# Side-chain swaps in a minibinder against a Pedobacter DUF4468 domain-containing protein

Target sequence: MKIYLISILCLLSLRLRAQQITVGGVAQISDTKELKPLSSAEMLEKPKGLLDKSDVKYLPKDNKIYEKDGVYIGLWQVIEGITKRTLTEIQKEKVYLYNLDKTSTLVSSEIKNYSSINYLIINTQENDECYYRFNSQPHNGLYLNGFIKYKKEDKDKAAAILKDLLNNAKFKN

Starting binder: MRRVIRLLLEQSPDRGAKVVAILKRAKKTGVTPETREEYVEQLEKVFRGDLPDSEEVTEILRELLDAFINSVEEER

Folding the sequences together gives this model.
Amino acid sequence: MKIYLISILCLLSLRLRAQQITVGGVAQISDTKELKPLSSAEMLEKPKGLLDKSDVKYLPKDNKIYEKDGVYIGLWQVIEGITKRTLTEIQKEKVYLYNLDKTSTLVSSEIKNYSSINYLIINTQENDECYYRFNSQPHNGLYLNGFIKYKKEDKDKAAAILKDLLNNAKFKN
Amino acid sequence: MRRVIRLLLEQSPDRGAKVVAILKRAKKTGVTPETREEYVEQLEKVFRGDLPDSEEVTEILRELLDAFINSVEEER
């Protein structure tokens, strides 16, 4: 085998070091932002600005939590219900419920395509806590769901993370 | 606890649909003193098994129902 062929294969191997995030049985995400995974202990012991203790307790057991530069990312799967709600129906229901909650401001609601998958994206603000909350279209009876929690001044950073995350999500067959 | 209820709604489209259906039915029929607690009980059943049976949870669900009724009047 020629030396430069071996060198090319080694360089290709080095480029395959991007973190892969597995979300249940629904999707695998190639992480290009070097998101830092948080353990359950870290989620419970983090100071104000993270998920508080009561929030962590009620996340799905197989949730994945990450942090990047003060922005927090949560990912999990959701099993599609018997009613088989469309994204438009889910959007209307969630917008309705968020508009009833006077402690939260619904900033925007839209359905966007990332890498050939449609997502409901809801942006909310609770005081100085801002969220992008997303819900994929169903794939094999599963949704890819999650949030990006950010401080108001970090909106552009959070939006870039959201776009990159969803554009690098590959749904499992 | 209010945030916990929101998290549980985010995790189940069926649960969200049931809550909205209950609230819309209450809006359509109107809420009386007799029916108010019946609607709160219906809301409690949506979360049975995932939330504790507690006065705090019941009161939050009662506030959700009341906020719905007031919101409709204020948006008109």

Every structure and binding outcome here is a computational prediction rather than a measurement.

## V to Y at position 20

Should V become Y at position 20, recognition of the target is predicted to deteriorate sharply. Binder V20, on helix 2, sits against target E93, Y96 and L97. With tyrosine there is no reliable model of the complex, perhaps because the ring is too bulky for that spot. The starting design remains the incumbent.

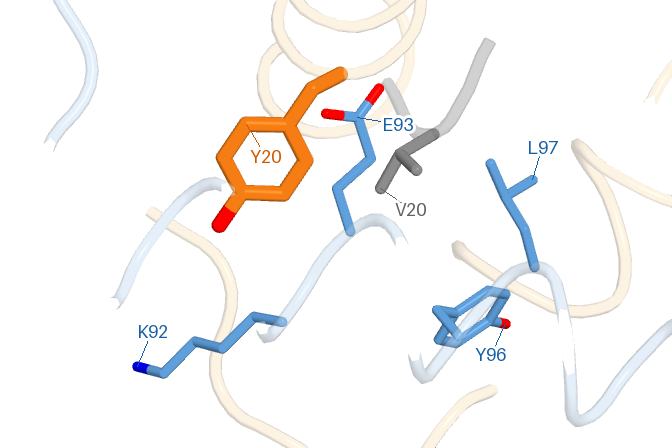
V to Y at position 20, with the old side chain gray, the new one orange and target K92, E93, Y96 and L97 blue. Each close-up shows one of several predicted models, with close polar atoms joined by dashes; a bond that most other predictions lack is treated as absent in the text.

## R to K at position 6, L to Y at position 8

Against the target, this candidate is predicted to perform worse than the incumbent. On helix 1, K6 keeps arginine's salt bridges to target D101 and E126 but loses its packing on Y98. Binder Y8 gains a hydrogen bond to the target's Y58 backbone, while binder Q11 loses its own, and R3 and D14 also give up hydrogen bonding. These losses may outweigh the gains, and either swap could be responsible.

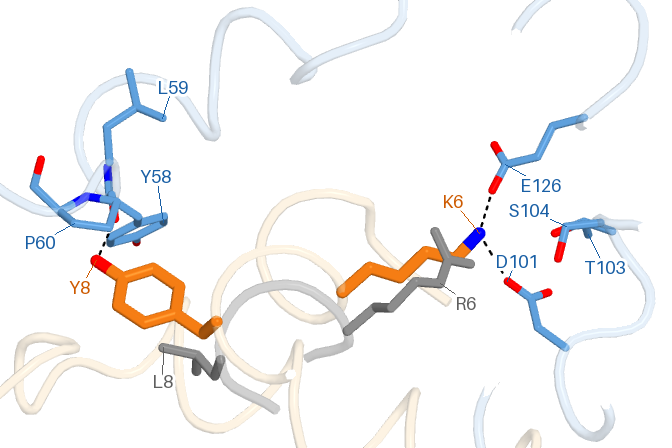
R to K at position 6 and L to Y at position 8, with target Y58, P60, D101 and E126.

## R to W at position 3

With W replacing R at position 3, predicted binding deteriorates relative to the incumbent. Binder R3, on helix 1, forms salt bridges with target D52 and E129 and a hydrogen bond with Y131. The candidate cannot be placed with confidence; a large aromatic probably suits this acidic patch poorly.

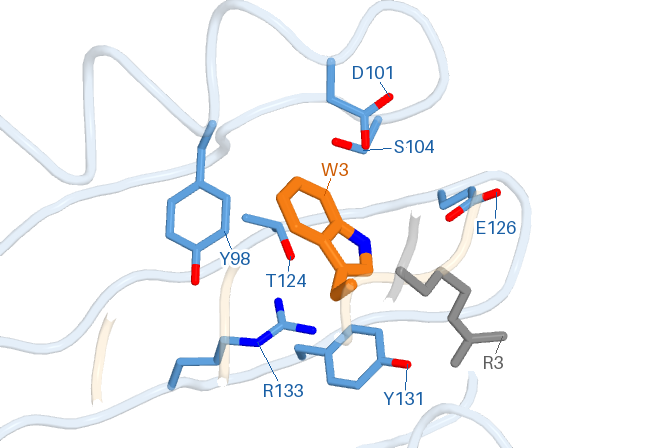
R to W at position 3, with target Y98, E126, Y131 and R133.

## E to L at position 10

In the L10 candidate, the binder's modelled hold on the target is much weaker. E10, on helix 1, pairs with target K94 and hydrogen-bonds to Y98. Leucine can do neither, which plausibly explains why no convincing complex emerges.

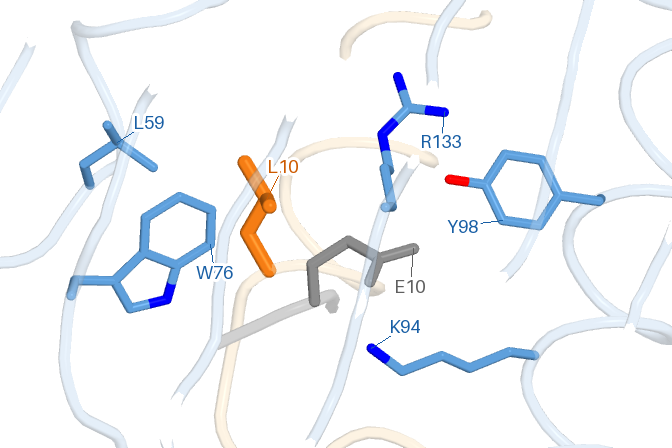
E to L at position 10, with target W76, K94, Y98 and R133.

## V to N at position 4, Q to L at position 11, E to Q at position 74

Should these three swaps be made, recognition is expected to deteriorate. In the incumbent's helix 1, V4 rests on target Y58, and Q11 hydrogen-bonds to that residue's backbone; the binder's loop residue E74 has no lasting contact. The candidate's placement is uncertain. Losing the nonpolar V4 or the Q11 amide could hurt, but the effects cannot be separated.

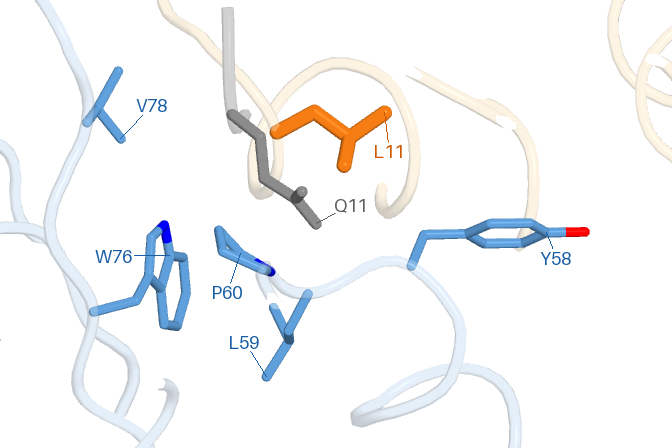
Q to L at position 11, with target Y58, L59 and P60.

## R to Y at position 6, L to N at position 7, V to L at position 20

Against the target, this candidate is predicted to perform better than the incumbent, and all three swaps carry forward. Where L7 simply leans on target D55, N7 hydrogen-bonds to the backbone of target S54, D55 and K57 and packs against Y58 and L59. An amide both donates and accepts hydrogen bonds, which suits exposed backbone.

Binder Y6 gives up arginine's salt bridges but lies against target Y98, D101 and R133, hydrogen-bonds to D101 and removes a positive charge from beside R133. Binder L20 still touches target E93 and L97, while binder E10 shifts its hydrogen bond from target Y98 to W76. No one swap can claim the gain.

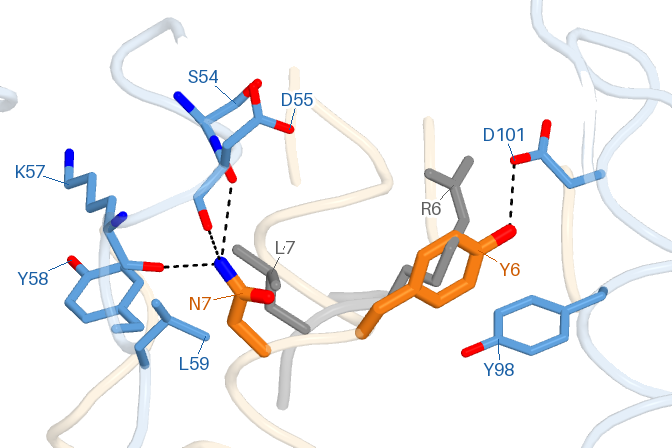
R to Y at position 6 and L to N at position 7, with target S54, D55, K57, Y98 and D101.

## R to I at position 2, R to L at position 3

For this pair of swaps, predicted binding falls far below the incumbent's. Binder R2 only grazes the target, whereas R3 forms salt bridges to target D52, D55 and E129 and hydrogen bonds to S54 and Y131. Losing that network is the likelier cause, though there is no dependable structure to check.

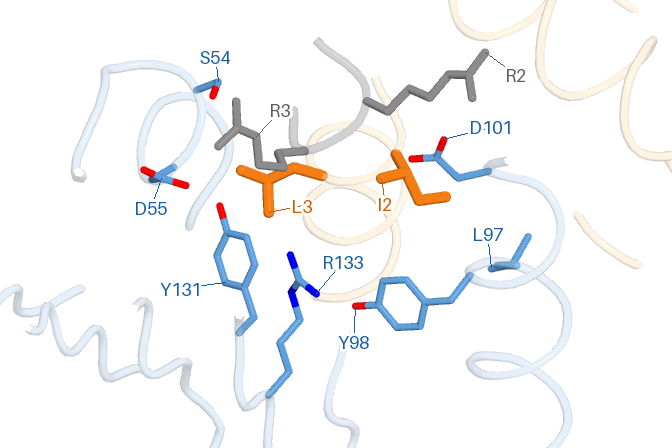
R to I at position 2 and R to L at position 3, with target S54, D55, D101 and Y131.

## L to I at position 8, A to R at position 67, F to Y at position 68

In this candidate, the binder's computed hold is much weaker. The incumbent's L8 touches target Y58; on helix 4, A67 and F68 meet target L100, with F68 also reaching target Y96. Larger, more polar side chains may crowd that hydrophobic patch, but the new arrangement is unresolved and I8 could contribute.

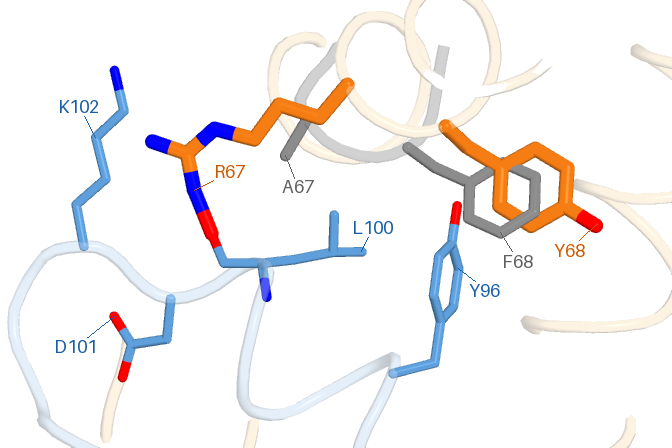
A to R at position 67 and F to Y at position 68, with target Y96 and L100.

## F to A at position 68

Should F become A at position 68, recognition is predicted to improve, making this the new incumbent. The phenylalanine packs against target Y96 and L100, which alanine hardly reaches. The contacts do not explain the gain; possibly removing the ring lets the binder's helices settle more comfortably.

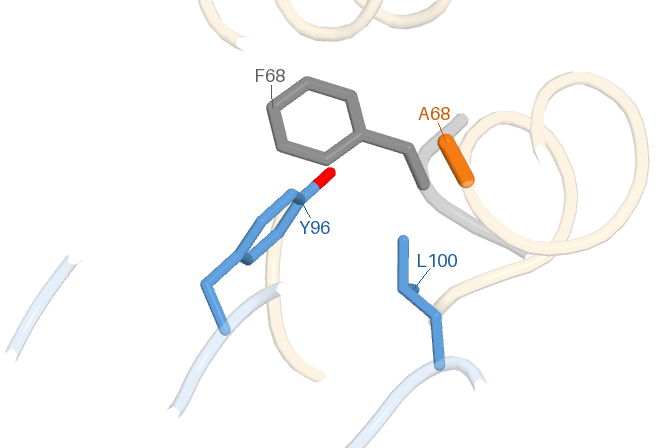
F to A at position 68, with target Y96 and L100.

## V to Y at position 19, L to I at position 20, P to Y at position 52

Against the target, this candidate is predicted to perform about on par with the incumbent, which stays. On helix 2, I20 keeps leucine's partners and Y19 makes fuller contact with target L97. In a binder loop, Y52 retains proline's packing on target Y58 and adds a hydrogen bond through its own backbone. The extra contacts bring no evident benefit.

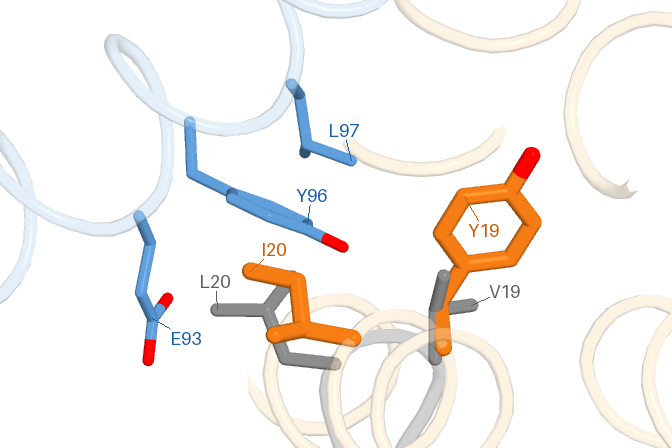
V to Y at position 19 and L to I at position 20, with target E93, Y96 and L97.

## N to S at position 7, L to P at position 20

With these two swaps, predicted binding is essentially unchanged, and neither is kept. S7 loses asparagine's hydrogen bonds to the target backbone and merely brushes target L59, while P20 still covers target E93, Y96 and L97. New packing by binder P13, A17 and L23 may compensate, or the N7 bonds may matter less than they appear to.

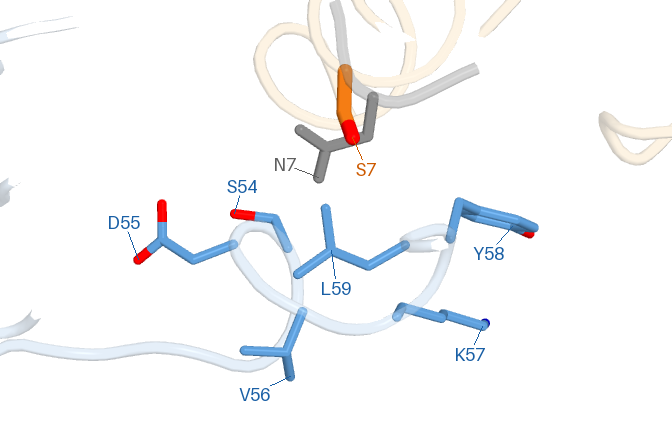
N to S at position 7, with the target stretch from S54 to L59.

## R to D at position 2, E to S at position 56

In this candidate, the binder's modelled hold is about the same, so the incumbent stands. D2 loses arginine's contact with target D101, and S56, on helix 4, loses glutamate's salt bridge to target K57. Binder M1 takes over at D101, which may offset some of the cost.

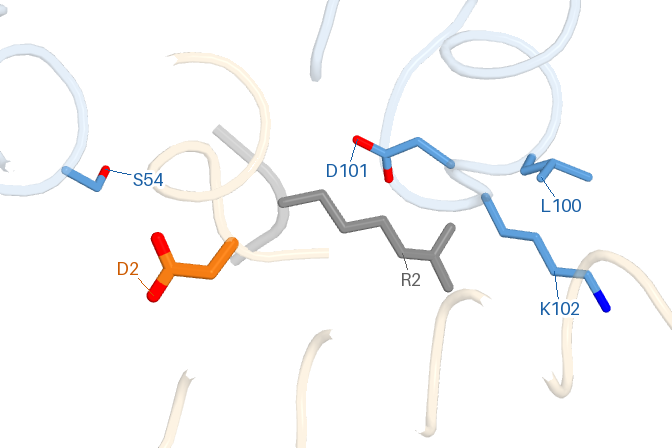
R to D at position 2, with target S54, L100, D101 and K102.

## R to Q at position 3, S to N at position 12

Should both swaps be made, recognition is expected to improve, and they join the incumbent. Q3 gives up arginine's salt bridges to target D52, D55 and E126, but stays against target S54, hydrogen-bonds to R133 and removes a like charge near K149. Binder D14 also gains contacts with target I82 and T83.

Position 3 therefore seems to need polarity more than charge. The binder's loop position 12 makes no steady contact before or after, though an indirect contribution from N12 remains possible.

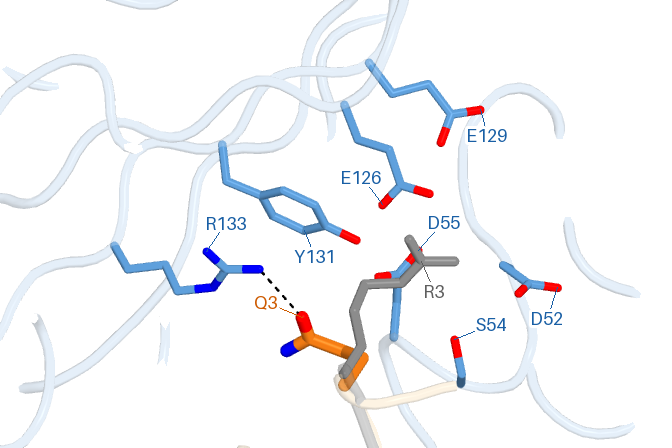
R to Q at position 3, with target D52, S54, D55, E126 and R133.

## V to P at position 72

Against the target, the P72 candidate is predicted to perform about level with the incumbent, so V72 stays. Neither residue engages the target consistently from this loop, which probably explains the indifference.

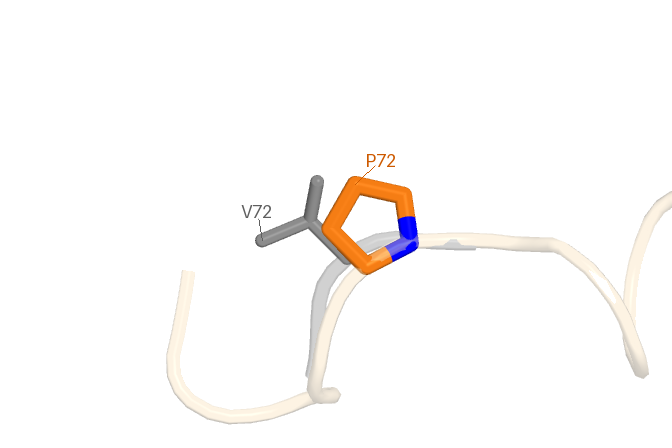
V to P at position 72, with no target residue close enough to draw.

## N to D at position 7, L to Y at position 23, L to Y at position 64

For these swaps, predicted binding deteriorates greatly relative to the incumbent. D7 loses all of asparagine's steady contacts. Since serine is tolerated without those hydrogen bonds, a negative charge near target D55 is a likelier problem than their loss alone. The tyrosines may share the blame: Y23 presses on target L97 and L100, which leucine only skims, and position 64 shifts from target L100 to D101.

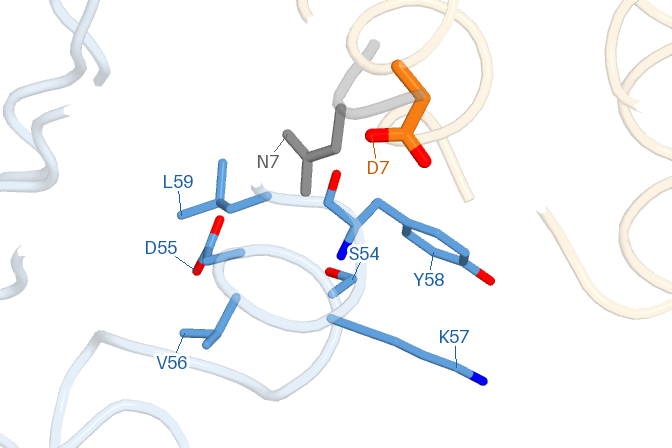
N to D at position 7, with target S54, D55, K57, Y58 and L59.

## E to D at position 10, T to S at position 35, S to D at position 54

In this candidate, the binder's predicted hold is roughly unchanged, and the incumbent stays. D10 preserves glutamate's hydrogen bonds to target W76 and N145 and its salt bridge to K94, adding another to R133, so a shorter acid appears sufficient. Binder position 35 stays out of the interface. Binder D54 newly engages target K57 and Y58, but binder E56 loses its bridge to K57, perhaps an even trade.

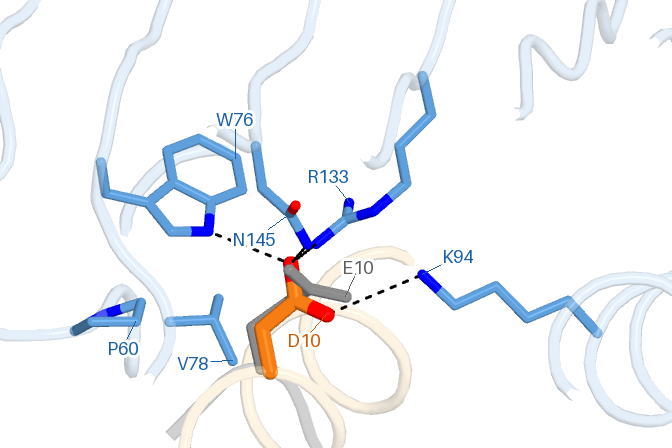
E to D at position 10, with target W76, K94, R133 and N145.

## Q to L at position 3, E to S at position 10

Should these two swaps be made, recognition is predicted to deteriorate severely. L3 touches target S54 and D55 but cannot replace glutamine's hydrogen bond to R133. S10 scarcely reaches target K94 and N145 and loses glutamate's contact with W76, while binder N7 loses part of its grip on the target backbone. Either swap could matter, as both remove polar interactions.

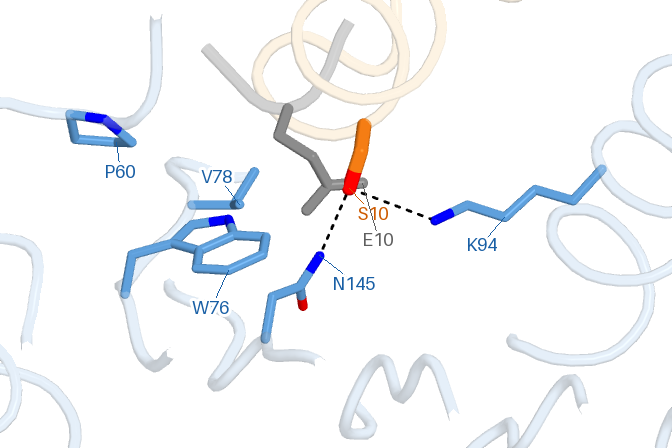
E to S at position 10, with target P60, W76, K94 and N145.

## The best design and what the target wants

The best design carries Q3, Y6, N7, N12, L20 and A68. It is predicted to bind far better than the start, with a confidently modelled interface.

Final binder: MRQVIYNLLEQNPDRGAKVLAILKRAKKTGVTPETREEYVEQLEKVFRGDLPDSEEVTEILRELLDAAINSVEEER

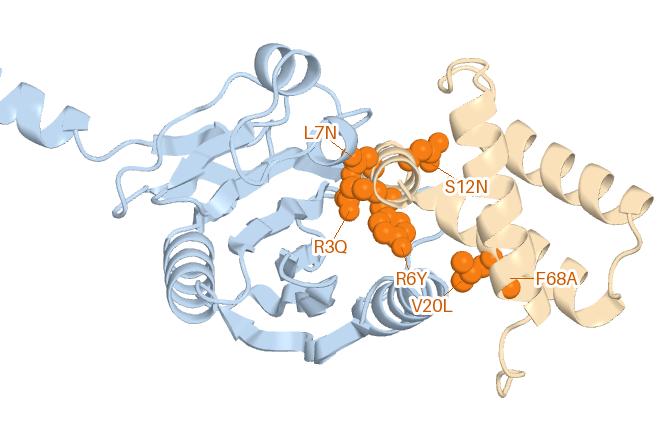
The final complex, with the target pale blue, the binder pale orange and side chains that differ from the start as orange spheres.

The predictions favor a largely polar face on helix 1. Binder position 10 wants an acid, E or D, facing target K94, W76 and N145. Position 3 does best with glutamine, in a design that also sets Y6 against target Y98 and N7 along the target backbone from S54 to K57, although serine at 7 is tolerated alongside P20. Binder V4, L8 and Q11 gather around target Y58.

On helix 2, P13 rests on target V78 and D14 hydrogen-bonds to the backbone of target I82 and T83, though neither is varied here. Facing target Y96, L97 and L100, the predictions favor modest nonpolar side chains on the binder: leucine or a similar aliphatic residue at 20, alanine at 68, and the existing L64 and A67.

They argue against tyrosine at 20, tryptophan at 3 and leucine at 10. On the less direct evidence of combined swaps, they also disfavor leucine at 3, aspartate at 7, serine at 10 and bulky polar residues on the binding face of helix 4.